# Shaping a nanobody interface against the Enterococcus penicillinase repressor

The target is the penicillinase repressor from Enterococcus, possibly a single domain of it: MRSLTRKELEILSVFWKNPTKELYVKDVIQSATKLNKNTVPVVIKKLADEGFLKPSSVQKVGKTFAQYYLANVSEDEYIASQFSRKGRQNLFAAFIQKDAKKEELEDLAELLQKKLEQLNEE

The starting nanobody, numbered sequentially rather than by an antibody scheme: QLQLVESGGGLVQAGGSLRLSCTASGSALLMGWFRQGPGKEREFVAVISTSDGSTYYVDSVKGRFTISRDNAKNTLYLQMNSLKSEDTAVYYCAAFANREQKLQRYWGKGTRVTVSS

Here is the predicted structure of the unmutated complex.
Amino acid sequence: MRSLTRKELEILSVFWKNPTKELYVKDVIQSATKLNKNTVPVVIKKLADEGFLKPSSVQKVGKTFAQYYLANVSEDEYIASQFSRKGRQNLFAAFIQKDAKKEELEDLAELLQKKLEQLNEE
Amino acid sequence: QLQLVESGGGLVQAGGSLRLSCTASGSALLMGWFRQGPGKEREFVAVISTSDGSTYYVDSVKGRFTISRDNAKNTLYLQMNSLKSEDTAVYYCAAFANREQKLQRYWGKGTRVTVSS
């Protein structure tokens, strides 16, 4: 699975916040405030063509119709595909520990998420 | 929110086999099994990576238990062969899932396995 650009991740993250909720372009524009509104439809189309999003329904919005989408790749599936072998070993170690605390898991998640962000920026 | 529902527990004779299932309401990074025997603490049994299928087992079940997963159905399995009385426990499905940039461990409610002699 290829690494997504910052723009693509910002858009896909909107879908991951509500993975069962269908969204159309205006929903994404409203949430993805770092992106130029004209870029969002182009990137949604690309993500759908590449299988990261899937078209779900066409619904009437005002006097027109809008294509709605769902995430086709979950956040976990994407994140797992970007981890190194060492990162995976750290996840296994954390999972196996019977007494791992919520705080320790949150710290691990933050470290792994920062690593992912570094890879996508390079 | 990730929900995990176990099934397949029951009574089985020593030397027998049993297959546990765990259905997840969504995706996870890792899925696995823990168990809690009478008067004991919950202990790790097996884990599988949902991305590459890598596995790890506690030594006491190696060669007897096989963990597997159907990615399309978000369903985890534990094939338990050559069962022993010491395998008697409540078996819990567990998962690591990243939701809203928080890695969290999720638990099922458990399914009971009783191994009789």

All structures and outcomes below are computed rather than measured, so treat them as plausible but untested predictions.

## CDR3 and the surface around target Glu75 and Asp76

The first variant, E100S, performs about the same as the starting design in silico. Binder Glu100, in the CDR3 loop, has no steady partner on the target, and the shorter serine only grazes target Glu75. With no interaction to lose, the negative charge appears dispensable in this setting. The starting design remains the running best.

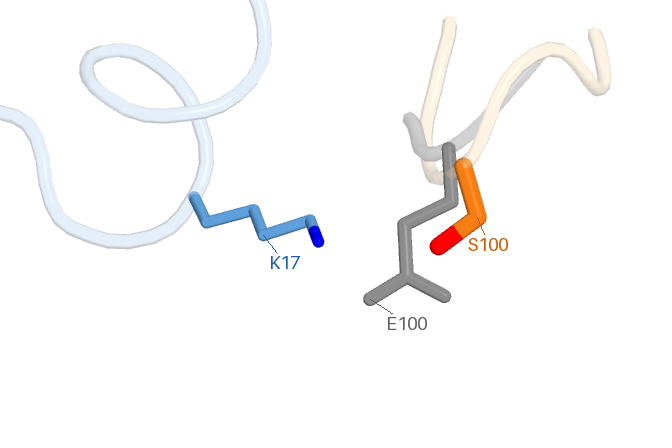
Close-up of E100S, with the old side chain in gray, the new one in orange and target Lys17 in blue. These views use one predicted model apiece and draw its polar contacts as dashes; some don't hold up in repeat predictions, and the text doesn't count them.

L30Q+N98F+R105L is predicted to destabilize the complex greatly and is dropped. In the running best, Leu30 of CDR1 rests against target Leu91, Phe92 and Phe95. In CDR3, Asn98 hydrogen-bonds to target Glu75 and Asp76, and Arg105 to the backbone of target Ala94, Phe95 and Gln97. The variant cannot be placed reliably on the target. Glutamine brings a polar amide to a greasy patch, and leucine cannot replace arginine's hydrogen bonds, but the mutations arrive together and none can be blamed individually.

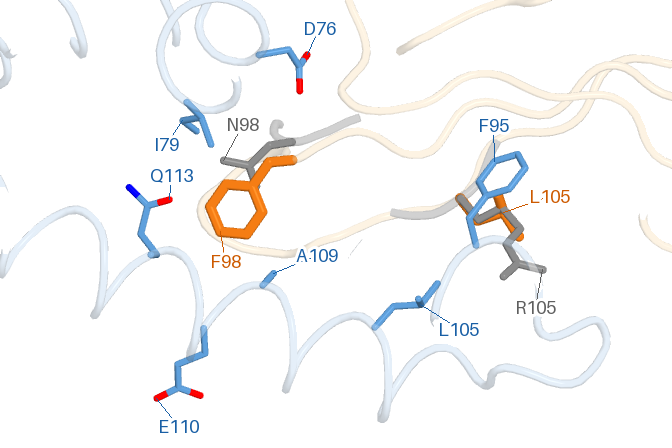
R105L and N98F laid onto the earlier pose, with target residues including Asp76, Ile79 and Phe95.

Q101H leaves the predicted stability essentially unchanged and is not kept. Glutamine and histidine at this CDR3 position both just brush target Ala109 and Gln113, so exchanging one polar side chain for another seems to matter little.

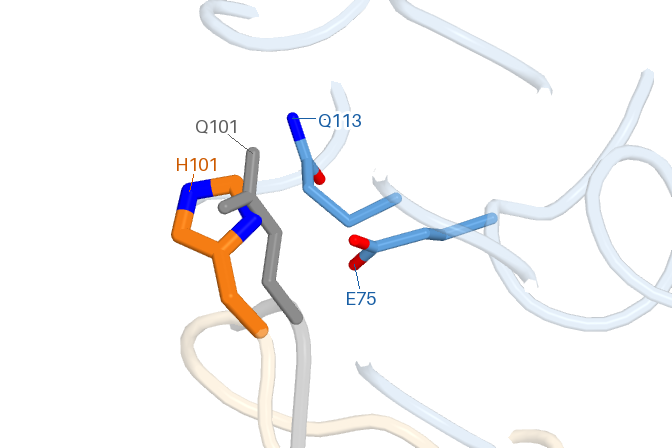
Q101H with target Glu75 and Gln113.

A97F underperforms the running best in silico and is set aside. Binder Ala97, also in CDR3, lies at the edge of target Asp76, and the phenylalanine variant has no dependable binding arrangement. A large, nonpolar ring is probably a poor neighbor for that carboxylate.

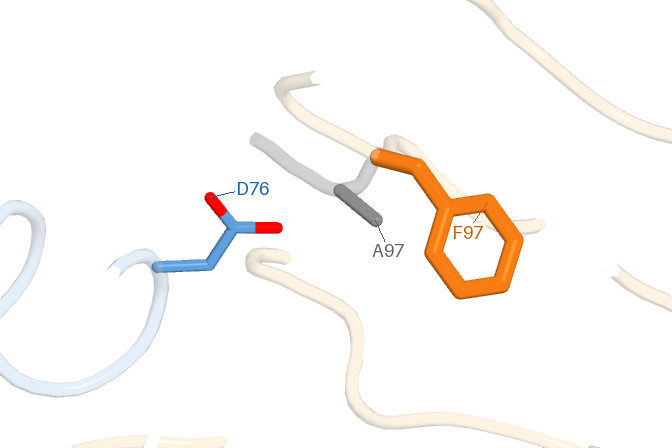
A97F with target Asp76.

## Around the helix bearing target Phe92 and Phe95

With I48Y+S51P, the complex is predicted to be about as stable as before. Binder position 48, at the start of CDR2, makes no lasting target contact as isoleucine or tyrosine. Binder Ser51 sits against target Ala80, whereas proline meets target Phe83 and Leu112 in a shifted pose. CDR1 moves too: Ser27 trades its hydrogen bond to target Asp76 for one to Gln113, and Leu29 leaves target Asp76 and Ala80 for Ala109 and Leu112. Gains and losses apparently cancel, and neither mutation is kept.

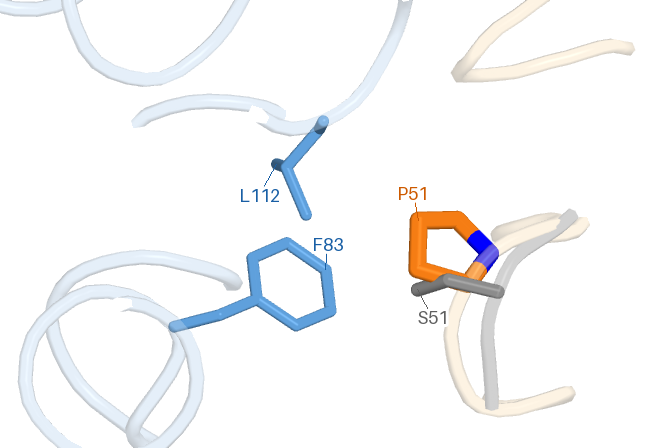
S51P with target Phe83 and Leu112, the old binder laid onto the new pose.

V47W+D52E+A95L underperforms by a wide margin in silico and is discarded. Binder Val47, just before CDR2, nestles against target Phe92 and Phe95. Binder Asp52 forms a salt bridge with target Arg88, and Ala95, at the base of CDR3, lightly touches target Phe95. Glutamate preserves the charge, but every mutation adds bulk. Crowding is a reasonable guess, though no trustworthy pose is available to confirm it.

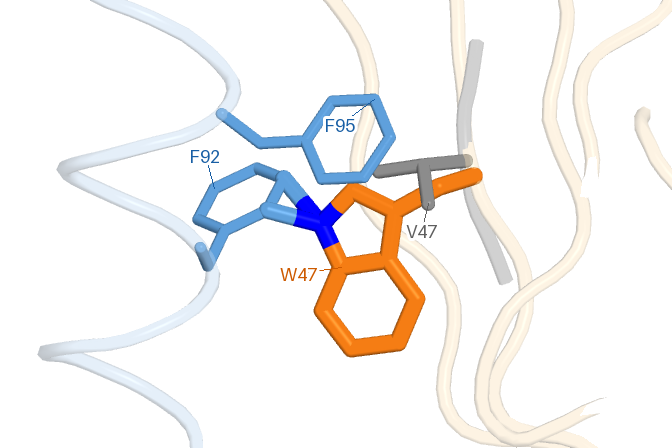
V47W with target Phe92 and Phe95.

S49I+Y56I+Q101L is predicted to stabilize the complex and becomes the running best. In CDR2, Ile49 keeps serine's contact with target Phe92 and also reaches Ala80. Just past that loop, Ile56 retains tyrosine's contact with target Ile96 and adds Phe92. Binder Leu101 only skims target Ala109, much as glutamine does. Elsewhere, binder Ser51 gains contact with target Ser81, and binder Ser54 a hydrogen bond to target Arg88. Better hydrophobic cover of target Phe92 may explain the gain, but the individual contributions are unresolved.

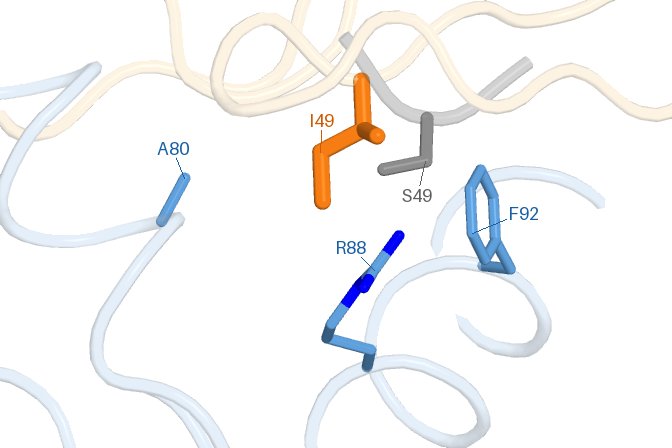
S49I with target Ala80, Arg88 and Phe92.

A28K+L29R+I49L is predicted to destabilize the complex severely, so the running best stands. Before the change, binder Ala28 lies just beside target Asp76, binder Leu29 leans on target Asp76 and Ala80, and binder Ile49 covers target Ala80 and Phe92. The variant settles into no clear position. Positive charges might seem suited to a nearby aspartate, but these long side chains may not fit in CDR1, and leucine's different branching in CDR2 could also contribute.

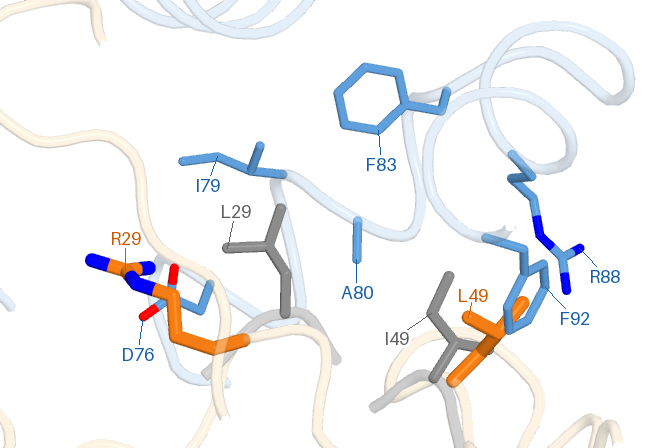
L29R and I49L laid onto the earlier pose, with target residues including Asp76, Ala80 and Phe92.

In silico, F96I+R105Q underperforms heavily and is not carried forward. Binder Phe96 in CDR3 sits among target Ala94, Phe95 and Leu105, while binder Arg105 lies against target Phe95 and hydrogen-bonds to the surrounding backbone. The new contacts cannot be assigned with confidence. Isoleucine offers less surface than an aromatic ring, and glutamine lacks arginine's reach and charge, so either loss could matter.

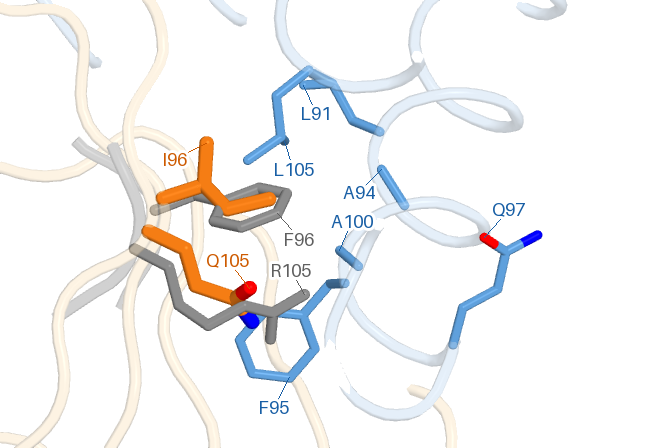
R105Q and F96I with target residues including Ala94, Phe95, Gln97 and Leu105.

V47F on its own is predicted to destabilize the complex sharply and is rejected. Valine fits against target Phe92 and Phe95, whereas phenylalanine leaves the binder without a convincing pose. Together with the earlier variant containing V47W, this suggests a space that accepts a small branched side chain but not an aromatic ring.

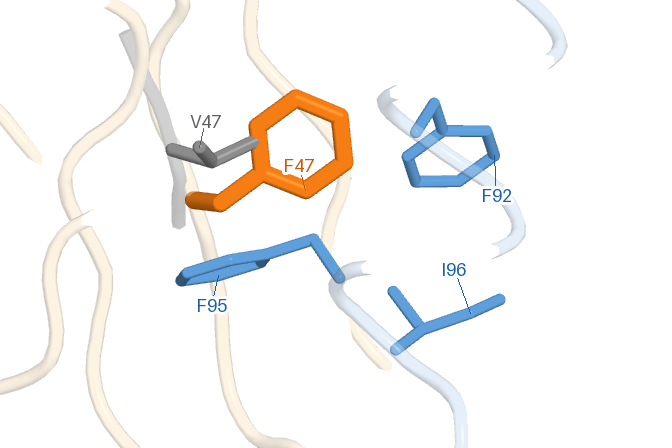
V47F with target Phe92, Phe95 and Ile96.

## CDR3 and CDR2 along target Glu75 to Arg88

N98F+Q104Y outperforms the running best in silico and takes its place. Going into this variant, binder Asn98 holds only a backbone hydrogen bond with target Asp76. Phenylalanine preserves it and settles among target Glu75, Ile79, Phe83, Ala109 and Leu112, a largely hydrophobic setting for a ring. Farther along CDR3, Gln104 has no steady contact, and tyrosine just reaches target Leu105.

Binder Leu29 also gains target Leu91, and binder Glu100 and Leu101 form backbone hydrogen bonds with target Glu75. Meanwhile, binder Ile49 and Ser51 leave target Ala80, and Ser51 also loses target Ser81. The contacts make burial of the new phenylalanine a plausible explanation, although neither mutation is tested alone. N98F also appears in an earlier, far poorer variant, a reminder that a combination says little about each member.

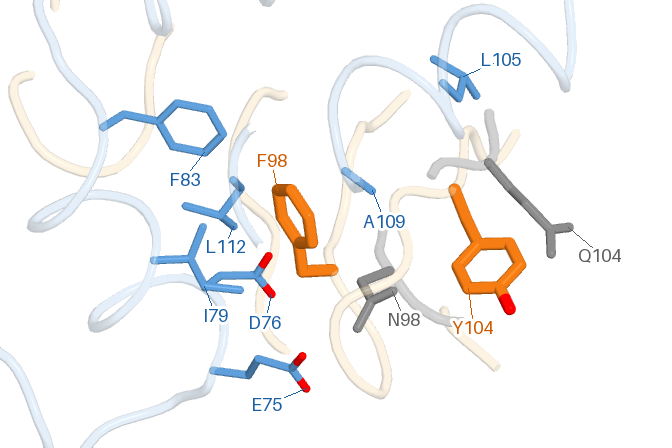
N98F and Q104Y with target residues including Ile79, Phe83, Leu105, Ala109 and Leu112.

For R99V, the prediction is a strongly destabilized complex, and arginine stays. Binder Arg99 in CDR3 forms a salt bridge with target Asp76, while the short, uncharged valine merely grazes target Glu75. A backbone hydrogen bond between binder Leu101 and target Gln113 also disappears. The arginine likely both pairs with the target's charge and helps position the loop.

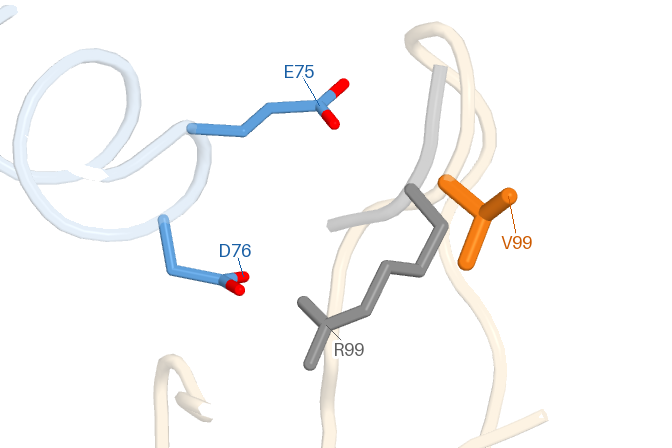
R99V with target Glu75 and Asp76.

I49S is predicted to stabilize the complex, giving a new running best with the starting serine back in CDR2. Binder Ile49 presses against target Arg88 and Phe92, whereas serine hardly reaches Phe92, and the salt bridge from binder Asp52 to target Arg88 is lost. These contacts do not explain the improvement. Still, the result shows that a mutation accepted in a group can be worth retesting alone once its surroundings change.

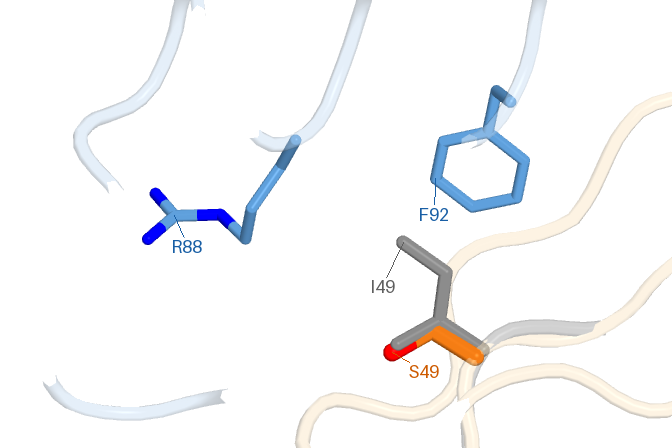
I49S with target Arg88 and Phe92.

A97K underperforms in silico, so alanine is retained. Where binder Ala97 scarcely touches target Asp76, lysine forms a salt bridge with it, but binder Arg99 loses its own bridge to that residue. The positive side chains appear to compete for the same carboxylate. Since phenylalanine also fares worse here, a small residue probably suits this position by leaving its neighbors undisturbed.

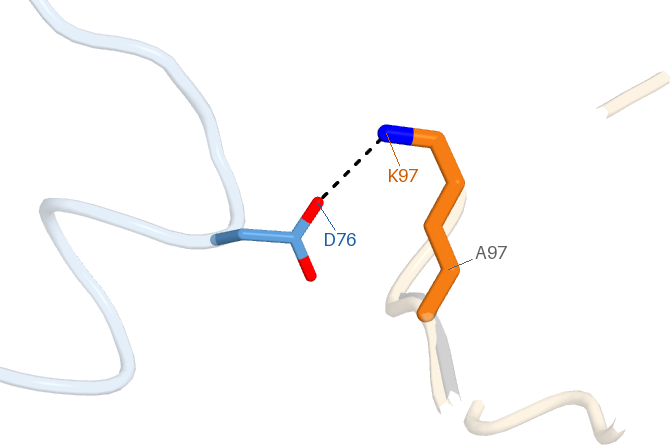
A97K with target Asp76.

## CDR1 and its neighboring loops

A28P+E100G is predicted to destabilize the complex substantially and is left behind. Binder Ala28 has only marginal contact with target Asp76, but binder Glu100 now lies against target Lys17 and makes a backbone hydrogen bond with target Glu75. No reliable pose emerges for the variant. Proline may distort CDR1, and glycine may loosen CDR3. The neutral E100S result is a limited guide, because it predates these contacts and serine is less flexible than glycine.

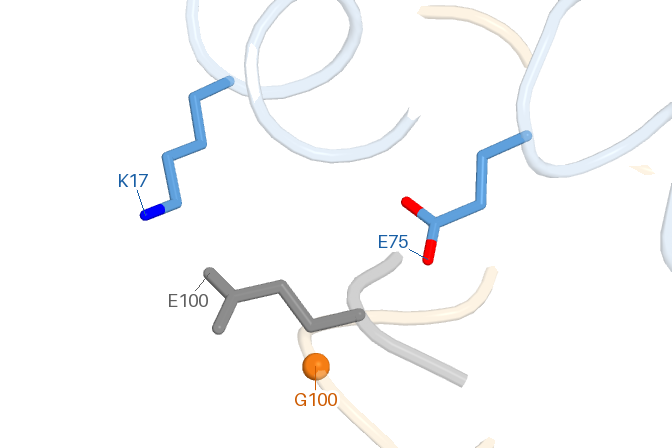
E100G with target Lys17 and Glu75.

S27H+G32F+S49F greatly underperforms the running best in silico and is not adopted. Binder Ser27 hydrogen-bonds to target Asp76, while binder Gly32, just after CDR1, and Ser49 sit at the fringes of target Phe95 and Phe92, respectively. With rings replacing these small residues, the binder's placement becomes uncertain. Crowding or loss of the serine hydrogen bond could be responsible, since a light contact need not mean there is room to fill.

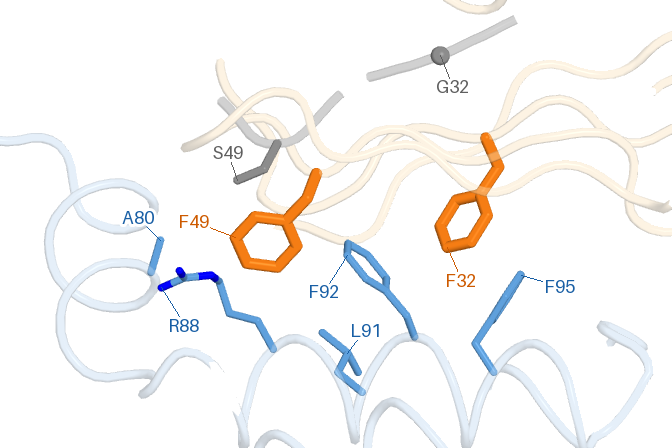
S49F and G32F with target residues including Arg88, Leu91, Phe92 and Phe95.

## The interface as a whole

The best design overall carries Y56I+N98F+Q101L+Q104Y, has a confidently modelled interface and far outperforms the starting design in silico: QLQLVESGGGLVQAGGSLRLSCTASGSALLMGWFRQGPGKEREFVAVISTSDGSTIYVDSVKGRFTISRDNAKNTLYLQMNSLKSEDTAVYYCAAFAFRELKLYRYWGKGTRVTVSS

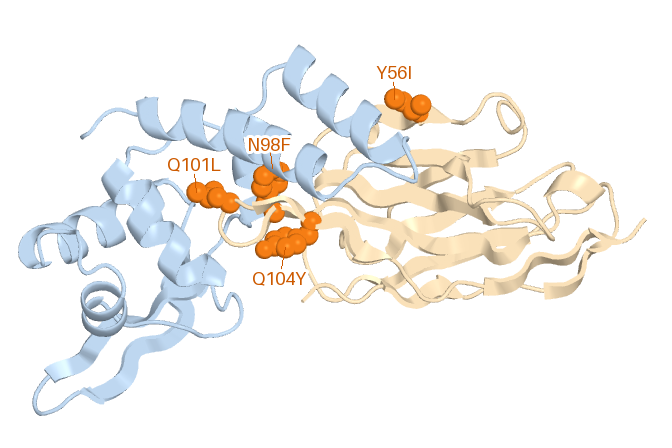
The whole final complex, with the target in pale blue, the binder in pale orange and side chains that differ from the start as orange spheres.

The predictions favor well-fitted hydrophobic cover for target Leu91, Phe92, Phe95 and Ile96, supplied by binder Leu29, Leu30, Phe34, Phe44, Val47, Ile56, Ala94 and Phe96. The best design also places an aromatic ring at binder position 98 among target Ile79, Phe83, Ala109 and Leu112. Binder Leu101 and Leu103 extend this nonpolar surface toward target Leu116, Leu105 and Leu108.

Around that core, the predictions favor specific polar partners. The clearest is binder Arg99 paired with target Asp76, which also takes a hydrogen bond from binder Ser27. Binder Arg105 engages the target backbone around Phe95, though it is only mutated in combinations, and binder Glu41, never varied, pairs with target Lys98.

Compact side chains are preferred at binder positions 47, 49 and 97: valine, serine and alanine, respectively. The predictions argue against an aromatic ring at 47 or 97, a competing positive charge at 97 and loss of the arginine at 99. More tentatively, because the evidence comes from combined mutations, they discourage bulky, charged or proline substitutions in and beside CDR1.